Mutating an antibody against a HEPN domain protein

The target was a HEPN domain-containing protein from Actinomycetota, possibly one domain of a longer chain. Its site was a largely helical surface with adjoining loops, where hydrophobic patches lay among charged side chains.

Target sequence: MERLLTERRLQRVETSEESVAALLAAAGRHLDLARSGGAVDPEGAFTLAYDAARKAATAVLARQGLRPTSRGGHLVVVDAMRAQFPDVAGLSSLDRLRRRRNEAEYPDPRSYDPVVEPEVDDALLVAAACLASATRLVAAGELGIF

The binder was an antibody Fv, numbered here sequentially along each of its heavy and light chains.

Starting sequences: VH: QVQLQQSGAELVRPGTSVKISCKASGYSHPRSQIGWVKQRPGHGLEWIGDILIKPKFKNYNEKFKGKATLTADTSSSTAYMQLSSLTSEDSAVYFCATFEVYDAYWGQGTTLTVSS VL: DIQMTQSSSSFSVSLGDRTTITCKASEDVFIAVAWFQQKPGNAPRLLISGASRLATGVPSRFSGSGSGKDYTLSITSLQTEDVATYYCQQRLFFPPTFGGGTKLEIK

Modelled complex:
Amino acid sequence: MERLLTERRLQRVETSEESVAALLAAAGRHLDLARSGGAVDPEGAFTLAYDAARKAATAVLARQGLRPTSRGGHLVVVDAMRAQFPDVAGLSSLDRLRRRRNEAEYPDPRSYDPVVEPEVDDALLVAAACLASATRLVAAGELGIF
Amino acid sequence: QVQLQQSGAELVRPGTSVKISCKASGYSHPRSQIGWVKQRPGHGLEWIGDILIKPKFKNYNEKFKGKATLTADTSSSTAYMQLSSLTSEDSAVYFCATFEVYDAYWGQGTTLTVSS
Amino acid sequence: DIQMTQSSSSFSVSLGDRTTITCKASEDVFIAVAWFQQKPGNAPRLLISGASRLATGVPSRFSGSGSGKDYTLSITSLQTEDVATYYCQQRLFFPPTFGGGTKLEIK
Repeated sequence: MERLLTERRLQRVETSEESVAALLAAAGRHLDLARSGGAVDPEGAFTLAYDAARKAATAVLARQGLRPTSRGGHLVVVDAMRAQFPDVAGLSSLDRLRRRRNEAEYPDPRSYDPVVEPEVDDALLVAAACLASATRLVAAGELGIF
Repeated sequence: QVQLQQSGAELVRPGTSVKISCKASGYSHPRSQIGWVKQRPGHGLEWIGDILIKPKFKNYNEKFKGKATLTADTSSSTAYMQLSSLTSEDSAVYFCATFEVYDAYWGQGTTLTVSS
Repeated sequence: DIQMTQSSSSFSVSLGDRTTITCKASEDVFIAVAWFQQKPGNAPRLLISGASRLATGVPSRFSGSGSGKDYTLSITSLQTEDVATYYCQQRLFFPPTFGGGTKLEIK
């Protein structure tokens, strides 16, 4: 965690209950929309489920007074969750979703592997678990400013 | 293969305290979260609270604040729930449980009888 | 707290028939719903997670569906071992909350 701050991949910010609640609410809306889109646009639905999972994890960081920088990108969220909560349900699978989403965004032309509905179903479960875990972490009295 | 083993049944007097244990085994990785659930005869299931074993973060259902105290011993993979100031309303079966993305694991239950 | 309402406390159903159990959440729970089976003297058993995913080792005659506030558990080709009480649970909001349970009996 300290390394992510020193490397300026994370920055300290003031926490607010409003910003944390807004991130969790957005994650819920993304999750619901991703579920409705899975048959029509599996790649879009997968990406949106991943975004839900990432926003849920970002809400935990926001409650800790932390914000990803452009230098940190999506990976710093994964690194921060792995450093603090390596065995928490959903959060431990966030990197797997990130990697698969990157493959879908930048496909290797020699091994085209489009996202299929079972992958969307799995991403939805992982994202729902991330949202549930984040909600509990945010409510925990021991989770303070980092 | 995952197992949650709870301590045995308790028969206690009103006004006393009891401590129930829940030992986790059979994981490829240590479980970081144990939840506790109350079930009274003829009633449904109530979530009491949960504890992350590492780090030790706790969440209590407001209904059980002051009644339940959750602790854990990381070295033994054991969670504990202490119930204080016992009354007949505390007579129930108590379960520990851990929830994964795809699966859930429950202890066998601990029957608490609070008898005057 | 989020209330989970199972509209029926019990059903009597014939062997081999299809039945459904409904659960309504007081708020949108965004598919963060699980279904559990409990037989007398036993701990609950997970059947469904994420509203629709069948848990490991659960027979395919069980299925789940729903979104928003409304969720269902379906059992096709009812077997004698399916006689149990069934609970829905939301896990999105703290505390997690359970429905009141639906007892399934054989006619």

Each round tested mutations on the best design so far, the incumbent. All structures and outcomes came from computational predictions of the interface, and none was measured.

Round one tried light R91K in CDR-L3, where the arginine only grazed target A132. The predicted ranking hardly moved, and R91 stayed. Lysine kept both the positive charge and the faint contact.

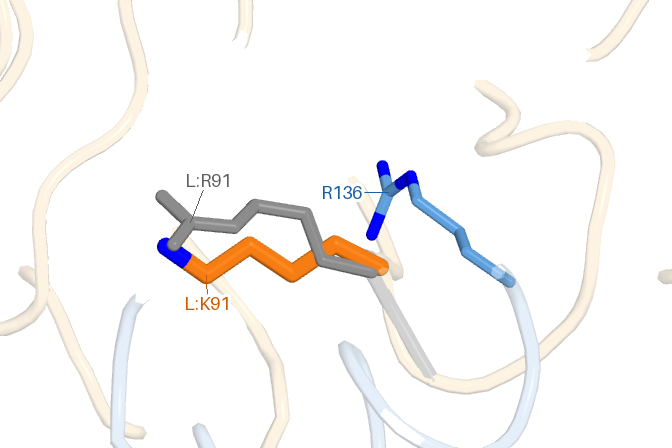
Light R91K near target R136, with the old side chain gray, the new one orange and the target blue, as in every close-up. Dashes in these pictures mark polar contacts in a single prediction; only those that persist from model to model count as bonds in the text.

Round two paired heavy S32G in CDR-H1 with heavy D50P in CDR-H2. The serine lay against target D87 and hydrogen-bonded to its backbone, while the aspartate formed a salt bridge with target R136. The calculation strongly disfavored the pair, which was dropped. The antibody could no longer be placed reliably. Lost polar groups or altered backbone flexibility could have been responsible, at either position.

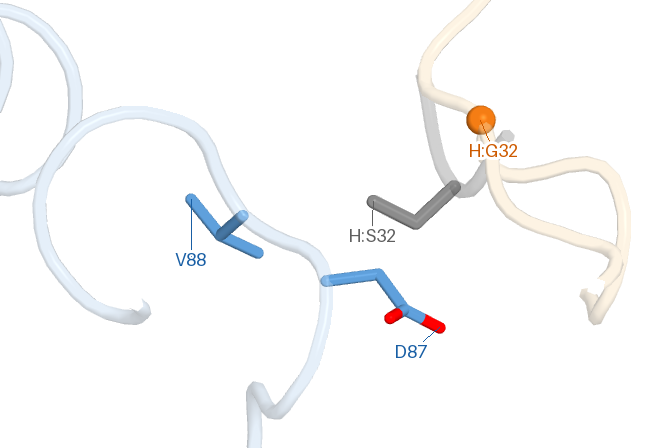
Heavy S32G overlaid on the incumbent's pose, with target D87 and V88.

In round three, heavy R31K replaced a CDR-H1 arginine that had no consistent target contact. The variant ranked level with the incumbent and was set aside. Lysine found no partner either, and heavy V101 lost touch with target A129 at no apparent cost.

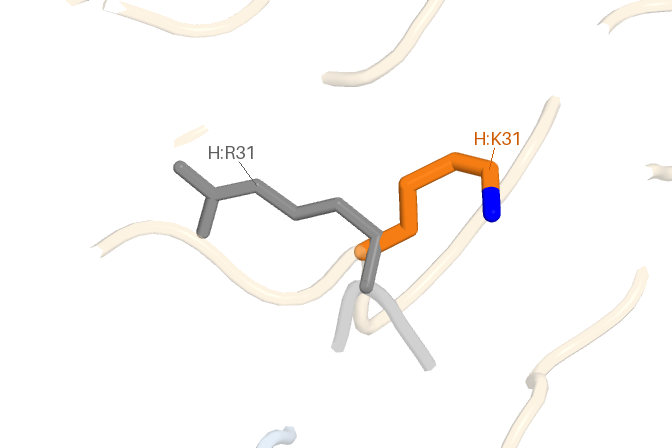
Heavy R31K, with no target residue near enough to draw.

Round four made heavy Y102E in CDR-H3. The tyrosine rested against target D122 and L125 and hydrogen-bonded to D122. A large predicted loss followed, so tyrosine remained. Glutamate kept only the L125 contact, and heavy V101 lost target V126. Replacing a broad ring and hydrogen-bond donor with a negative charge probably suited neither the target's aspartate nor its leucine.

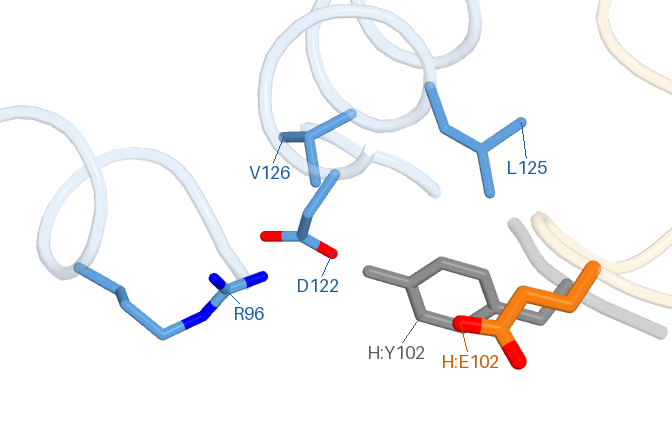
Heavy Y102E with target R96, D122, L125 and V126.

Round five tested heavy F57L in CDR-H2, whose ring spread across target F85, L137, A140, E142 and L143. The calculation was indifferent, and F57 stayed. Leucine reached only E142 and L143, suggesting that a smaller hydrophobic group could serve here.

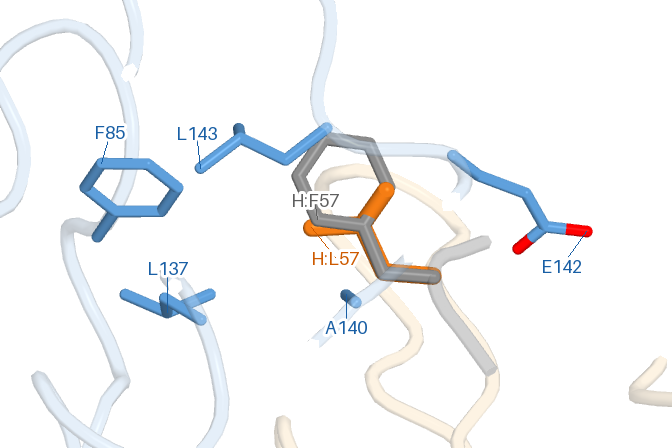
Heavy F57L with target F85, L137, A140, E142 and L143.

Round six combined heavy N59S in CDR-H2 with light F30A in CDR-L1. The asparagine hydrogen-bonded to the backbone of target R136 and A140, and the phenylalanine lay over target G28. With no clear predicted change, neither was kept. Serine preserved the R136 bond, alanine merely brushed target L31 and D32, and heavy D50 and light F94 settled against R136. Those additions may have offset the losses.

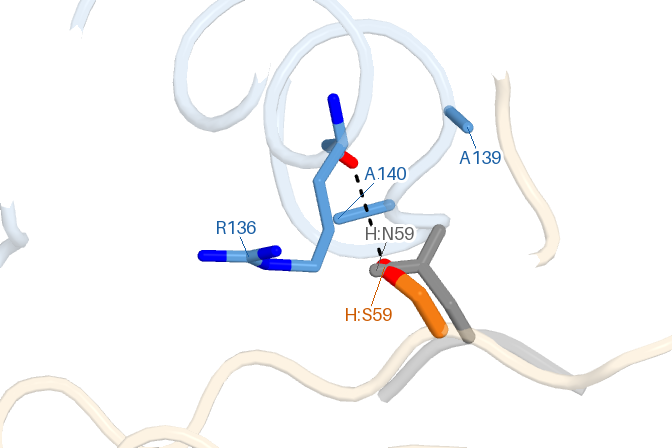
Heavy N59S with target R136, A139 and A140.

Round seven brought heavy D50W together with light R53L in CDR-L2. The aspartate was paired with target R136, and the arginine leaned on target L125. This variant ranked far lower and was discarded. No dependable binding arrangement emerged. Bulky tryptophan in place of a salt bridge was a plausible cause, though the light mutation could have contributed.

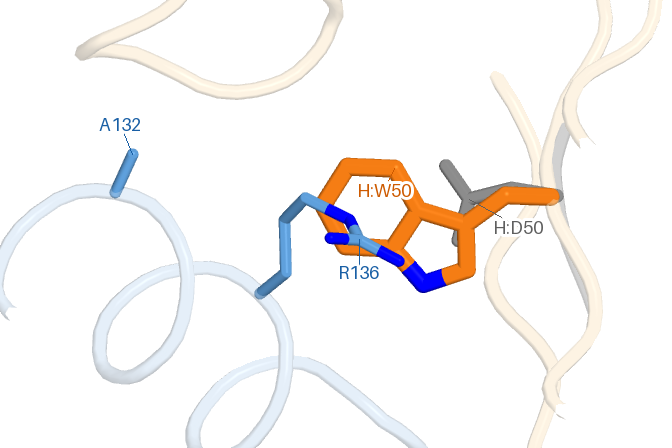
Heavy D50W overlaid on the incumbent's pose, with target A132 and R136.

Round eight introduced light F30H, replacing the ring over target G28. The result was a predicted gain, and this variant became the incumbent. Histidine still covered G28, but also hydrogen-bonded to its backbone and to target D32, against which it now rested. Elsewhere, heavy Y102 gained a hydrogen bond to target R96, while heavy D50 lost its salt bridge. A ring with polar nitrogens seemed to suit the exposed backbone and nearby acid better than a purely hydrophobic one.

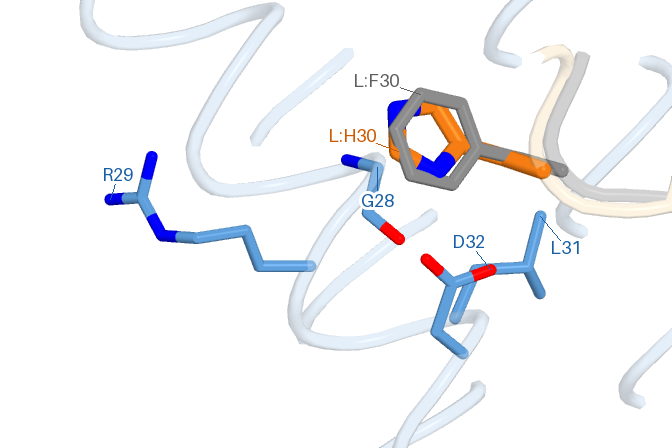
Light F30H with target G28, R29, L31 and D32.

Round nine tried light S52K in CDR-L2, where serine made glancing contact with target R35. The ranking was essentially unchanged, so serine stayed. Lysine reached target D121 and formed a salt bridge, perhaps one too exposed to water to add much.

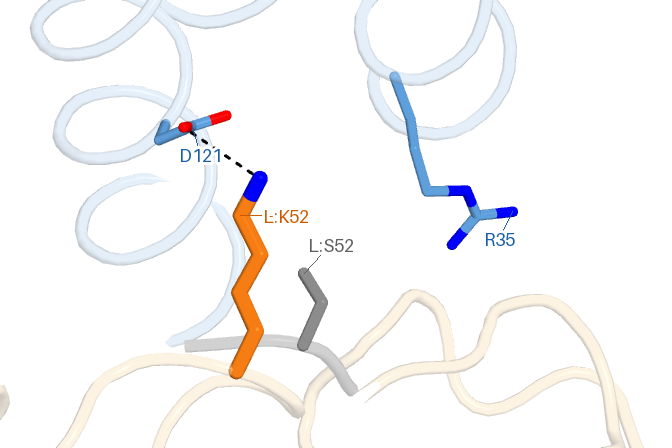
Light S52K with target R35 and D121.

Round ten joined heavy K54R in CDR-H2 to light F94L in CDR-L3. The lysine skimmed target V88, and the phenylalanine skimmed target T135 and R136. The calculation favored the pair, and both entered the incumbent. Arginine formed a salt bridge with target D87, and leucine nestled against R136. Heavy N59 also pressed against R136, and heavy D50 regained its salt bridge. Arginine's reach and a closer fit around R136 may both have helped, but neither mutation was tested alone.

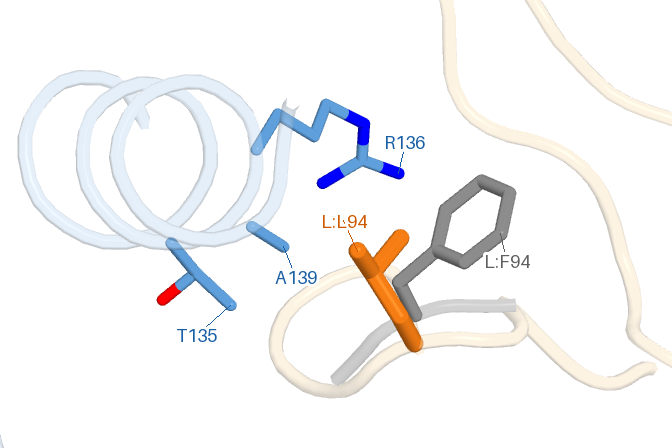
Light F94L with target T135, R136 and A139.

In round eleven, heavy P55N replaced a CDR-H2 proline that sat against target F85. It came out roughly even in the calculation and was not adopted. Asparagine made only light contact with target Q84 and F85, so the proline's packing appeared dispensable.

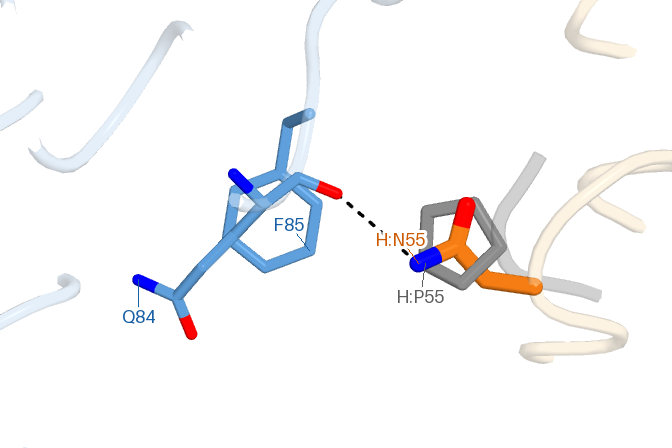
Heavy P55N with target Q84 and F85.

Round twelve changed CDR-H3 with heavy V101P and heavy Y102F. Valine fitted among target A89, L125, V126 and A129, while tyrosine lay against target D122 and L125 and hydrogen-bonded to R96 and D122. The predicted loss was large, and the incumbent stood. Proline retained only A89 and A129. Phenylalanine touched D122, L125 and V126 but lacked the hydroxyl for hydrogen bonding. That absence, proline's reduced packing or its backbone constraint could each have mattered.

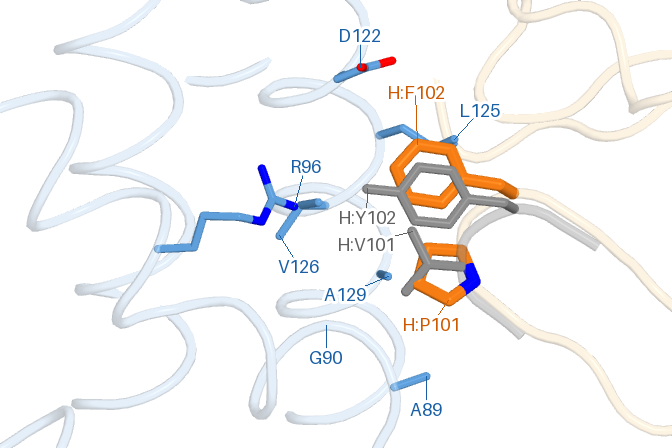
Heavy V101P and Y102F with target A89, R96, D122, L125, V126 and A129.

Round thirteen made light I31W in CDR-L1, where isoleucine touched target R35 and L124. The variant ranked about the same and was left behind. Tryptophan contacted only R35, and the backbone of light framework residue G66 lost its hydrogen bond to that arginine. Extra bulk brought no apparent benefit.

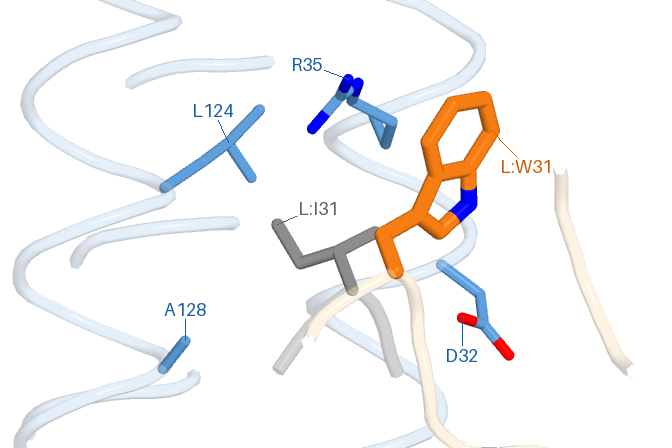
Light I31W with target D32, R35, L124 and A128.

Round fourteen coupled heavy F57Q with light R53L. The phenylalanine now covered target L137, A140, E142 and L143, and the arginine still leaned on target L125. The pair was heavily disfavored by the calculation and rejected. Glutamine lost both leucines, heavy K58 lost its salt bridge and backbone hydrogen bond to E142, and heavy N59 lost its bond to target R136. The new light leucine touched target D121 and L125. Since F57L had been tolerated, polarity at heavy 57 seemed a likely problem, but R53L had now appeared in two steep losses and could not be cleared.

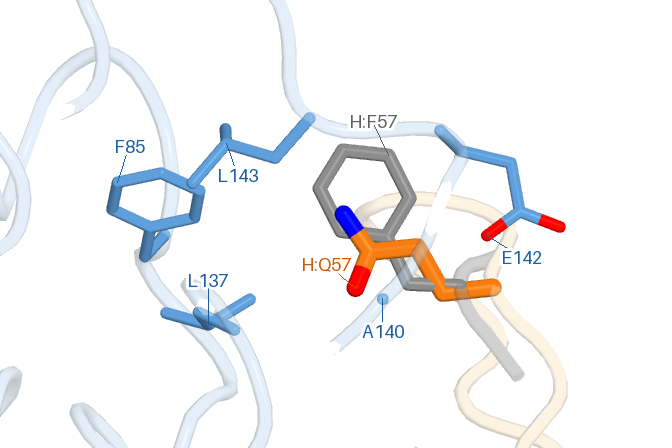
Heavy F57Q with target F85, L137, A140, E142 and L143.

Round fifteen tested light D28L in CDR-L1 with light S52E. The aspartate sat near the similarly charged target D32, and the serine now hydrogen-bonded to target R35. The prediction barely shifted, and neither mutation was retained. Leucine removed the like-charge pairing without finding a lasting contact, and glutamate formed a salt bridge with R35. The contacts did not explain why these apparently helpful changes earned nothing.

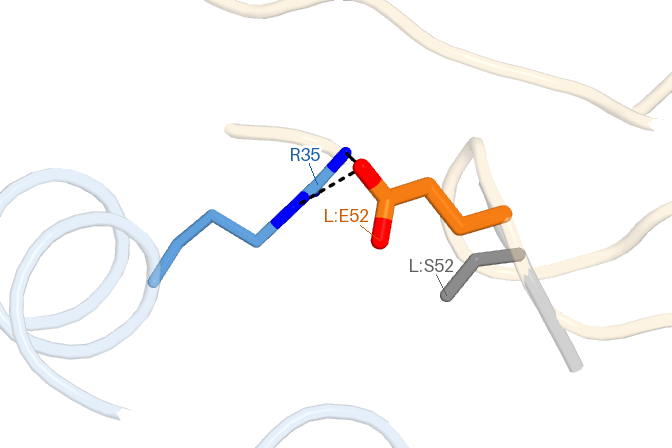
Light S52E with target R35.

Round sixteen tried light L92F in CDR-L3, where leucine met target L131. It ranked alongside the incumbent, which was kept. Phenylalanine held L131 and added target G28, and light I31 gained target L31, but light R91 lost a backbone hydrogen bond to target R136. These changes may have cancelled out.

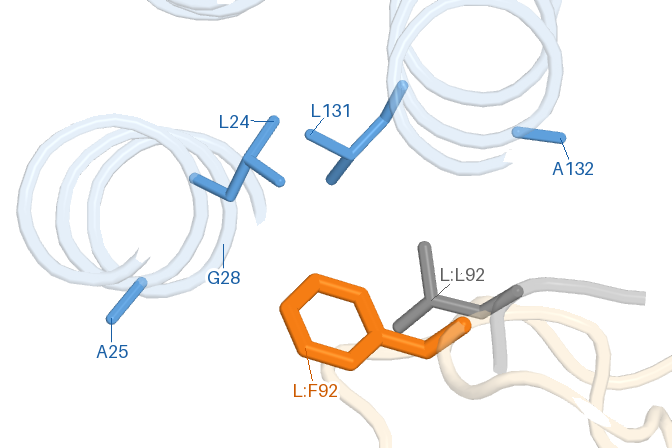
Light L92F with target L24, A25, G28, L131 and A132.

The best design was the round ten incumbent, carrying light F30H, heavy K54R and light F94L. It ranked higher than the starting antibody and had a confidently predicted interface.

Final sequences: VH: QVQLQQSGAELVRPGTSVKISCKASGYSHPRSQIGWVKQRPGHGLEWIGDILIRPKFKNYNEKFKGKATLTADTSSSTAYMQLSSLTSEDSAVYFCATFEVYDAYWGQGTTLTVSS VL: DIQMTQSSSSFSVSLGDRTTITCKASEDVHIAVAWFQQKPGNAPRLLISGASRLATGVPSRFSGSGSGKDYTLSITSLQTEDVATYYCQQRLFLPPTFGGGTKLEIK

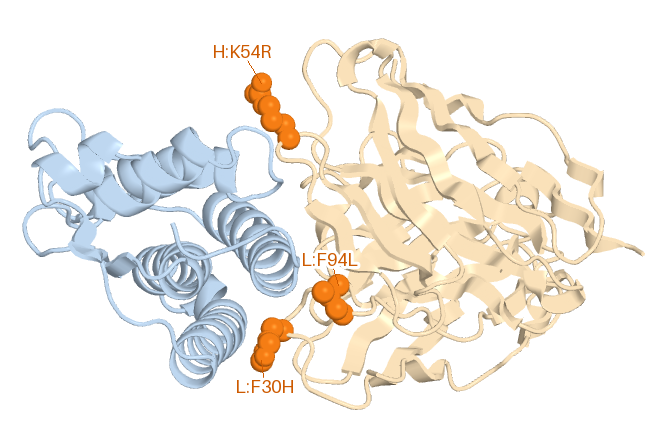
The whole final complex, with the target pale blue, the binder pale orange and side chains that differ from the start as orange spheres.

The predictions favored a compact hydrophobic residue at heavy 101, among target A89, L125, V126 and A129, beside a tyrosine at heavy 102 that could hydrogen-bond to target R96 and D122. They preferred histidine at light 30, facing target G28 and D32. Arginine at heavy 54, opposite target D87, and leucine at light 94, against target R136, were favored as a pair. The best model also held R136 with aspartate at heavy 50 and a hydrogen bond from heavy 59, and paired heavy K58 with target E142. At heavy 57, near target L143, either phenylalanine or leucine served.

The clearest thing to avoid, by the predictions, was glutamate at heavy 102. Heavy S32G, D50P, D50W, F57Q, V101P and Y102F, and light R53L, also warranted caution, though each was disfavored only as part of a pair. New salt bridges from light 52 and larger rings at light 31 or 92 brought no predicted advantage.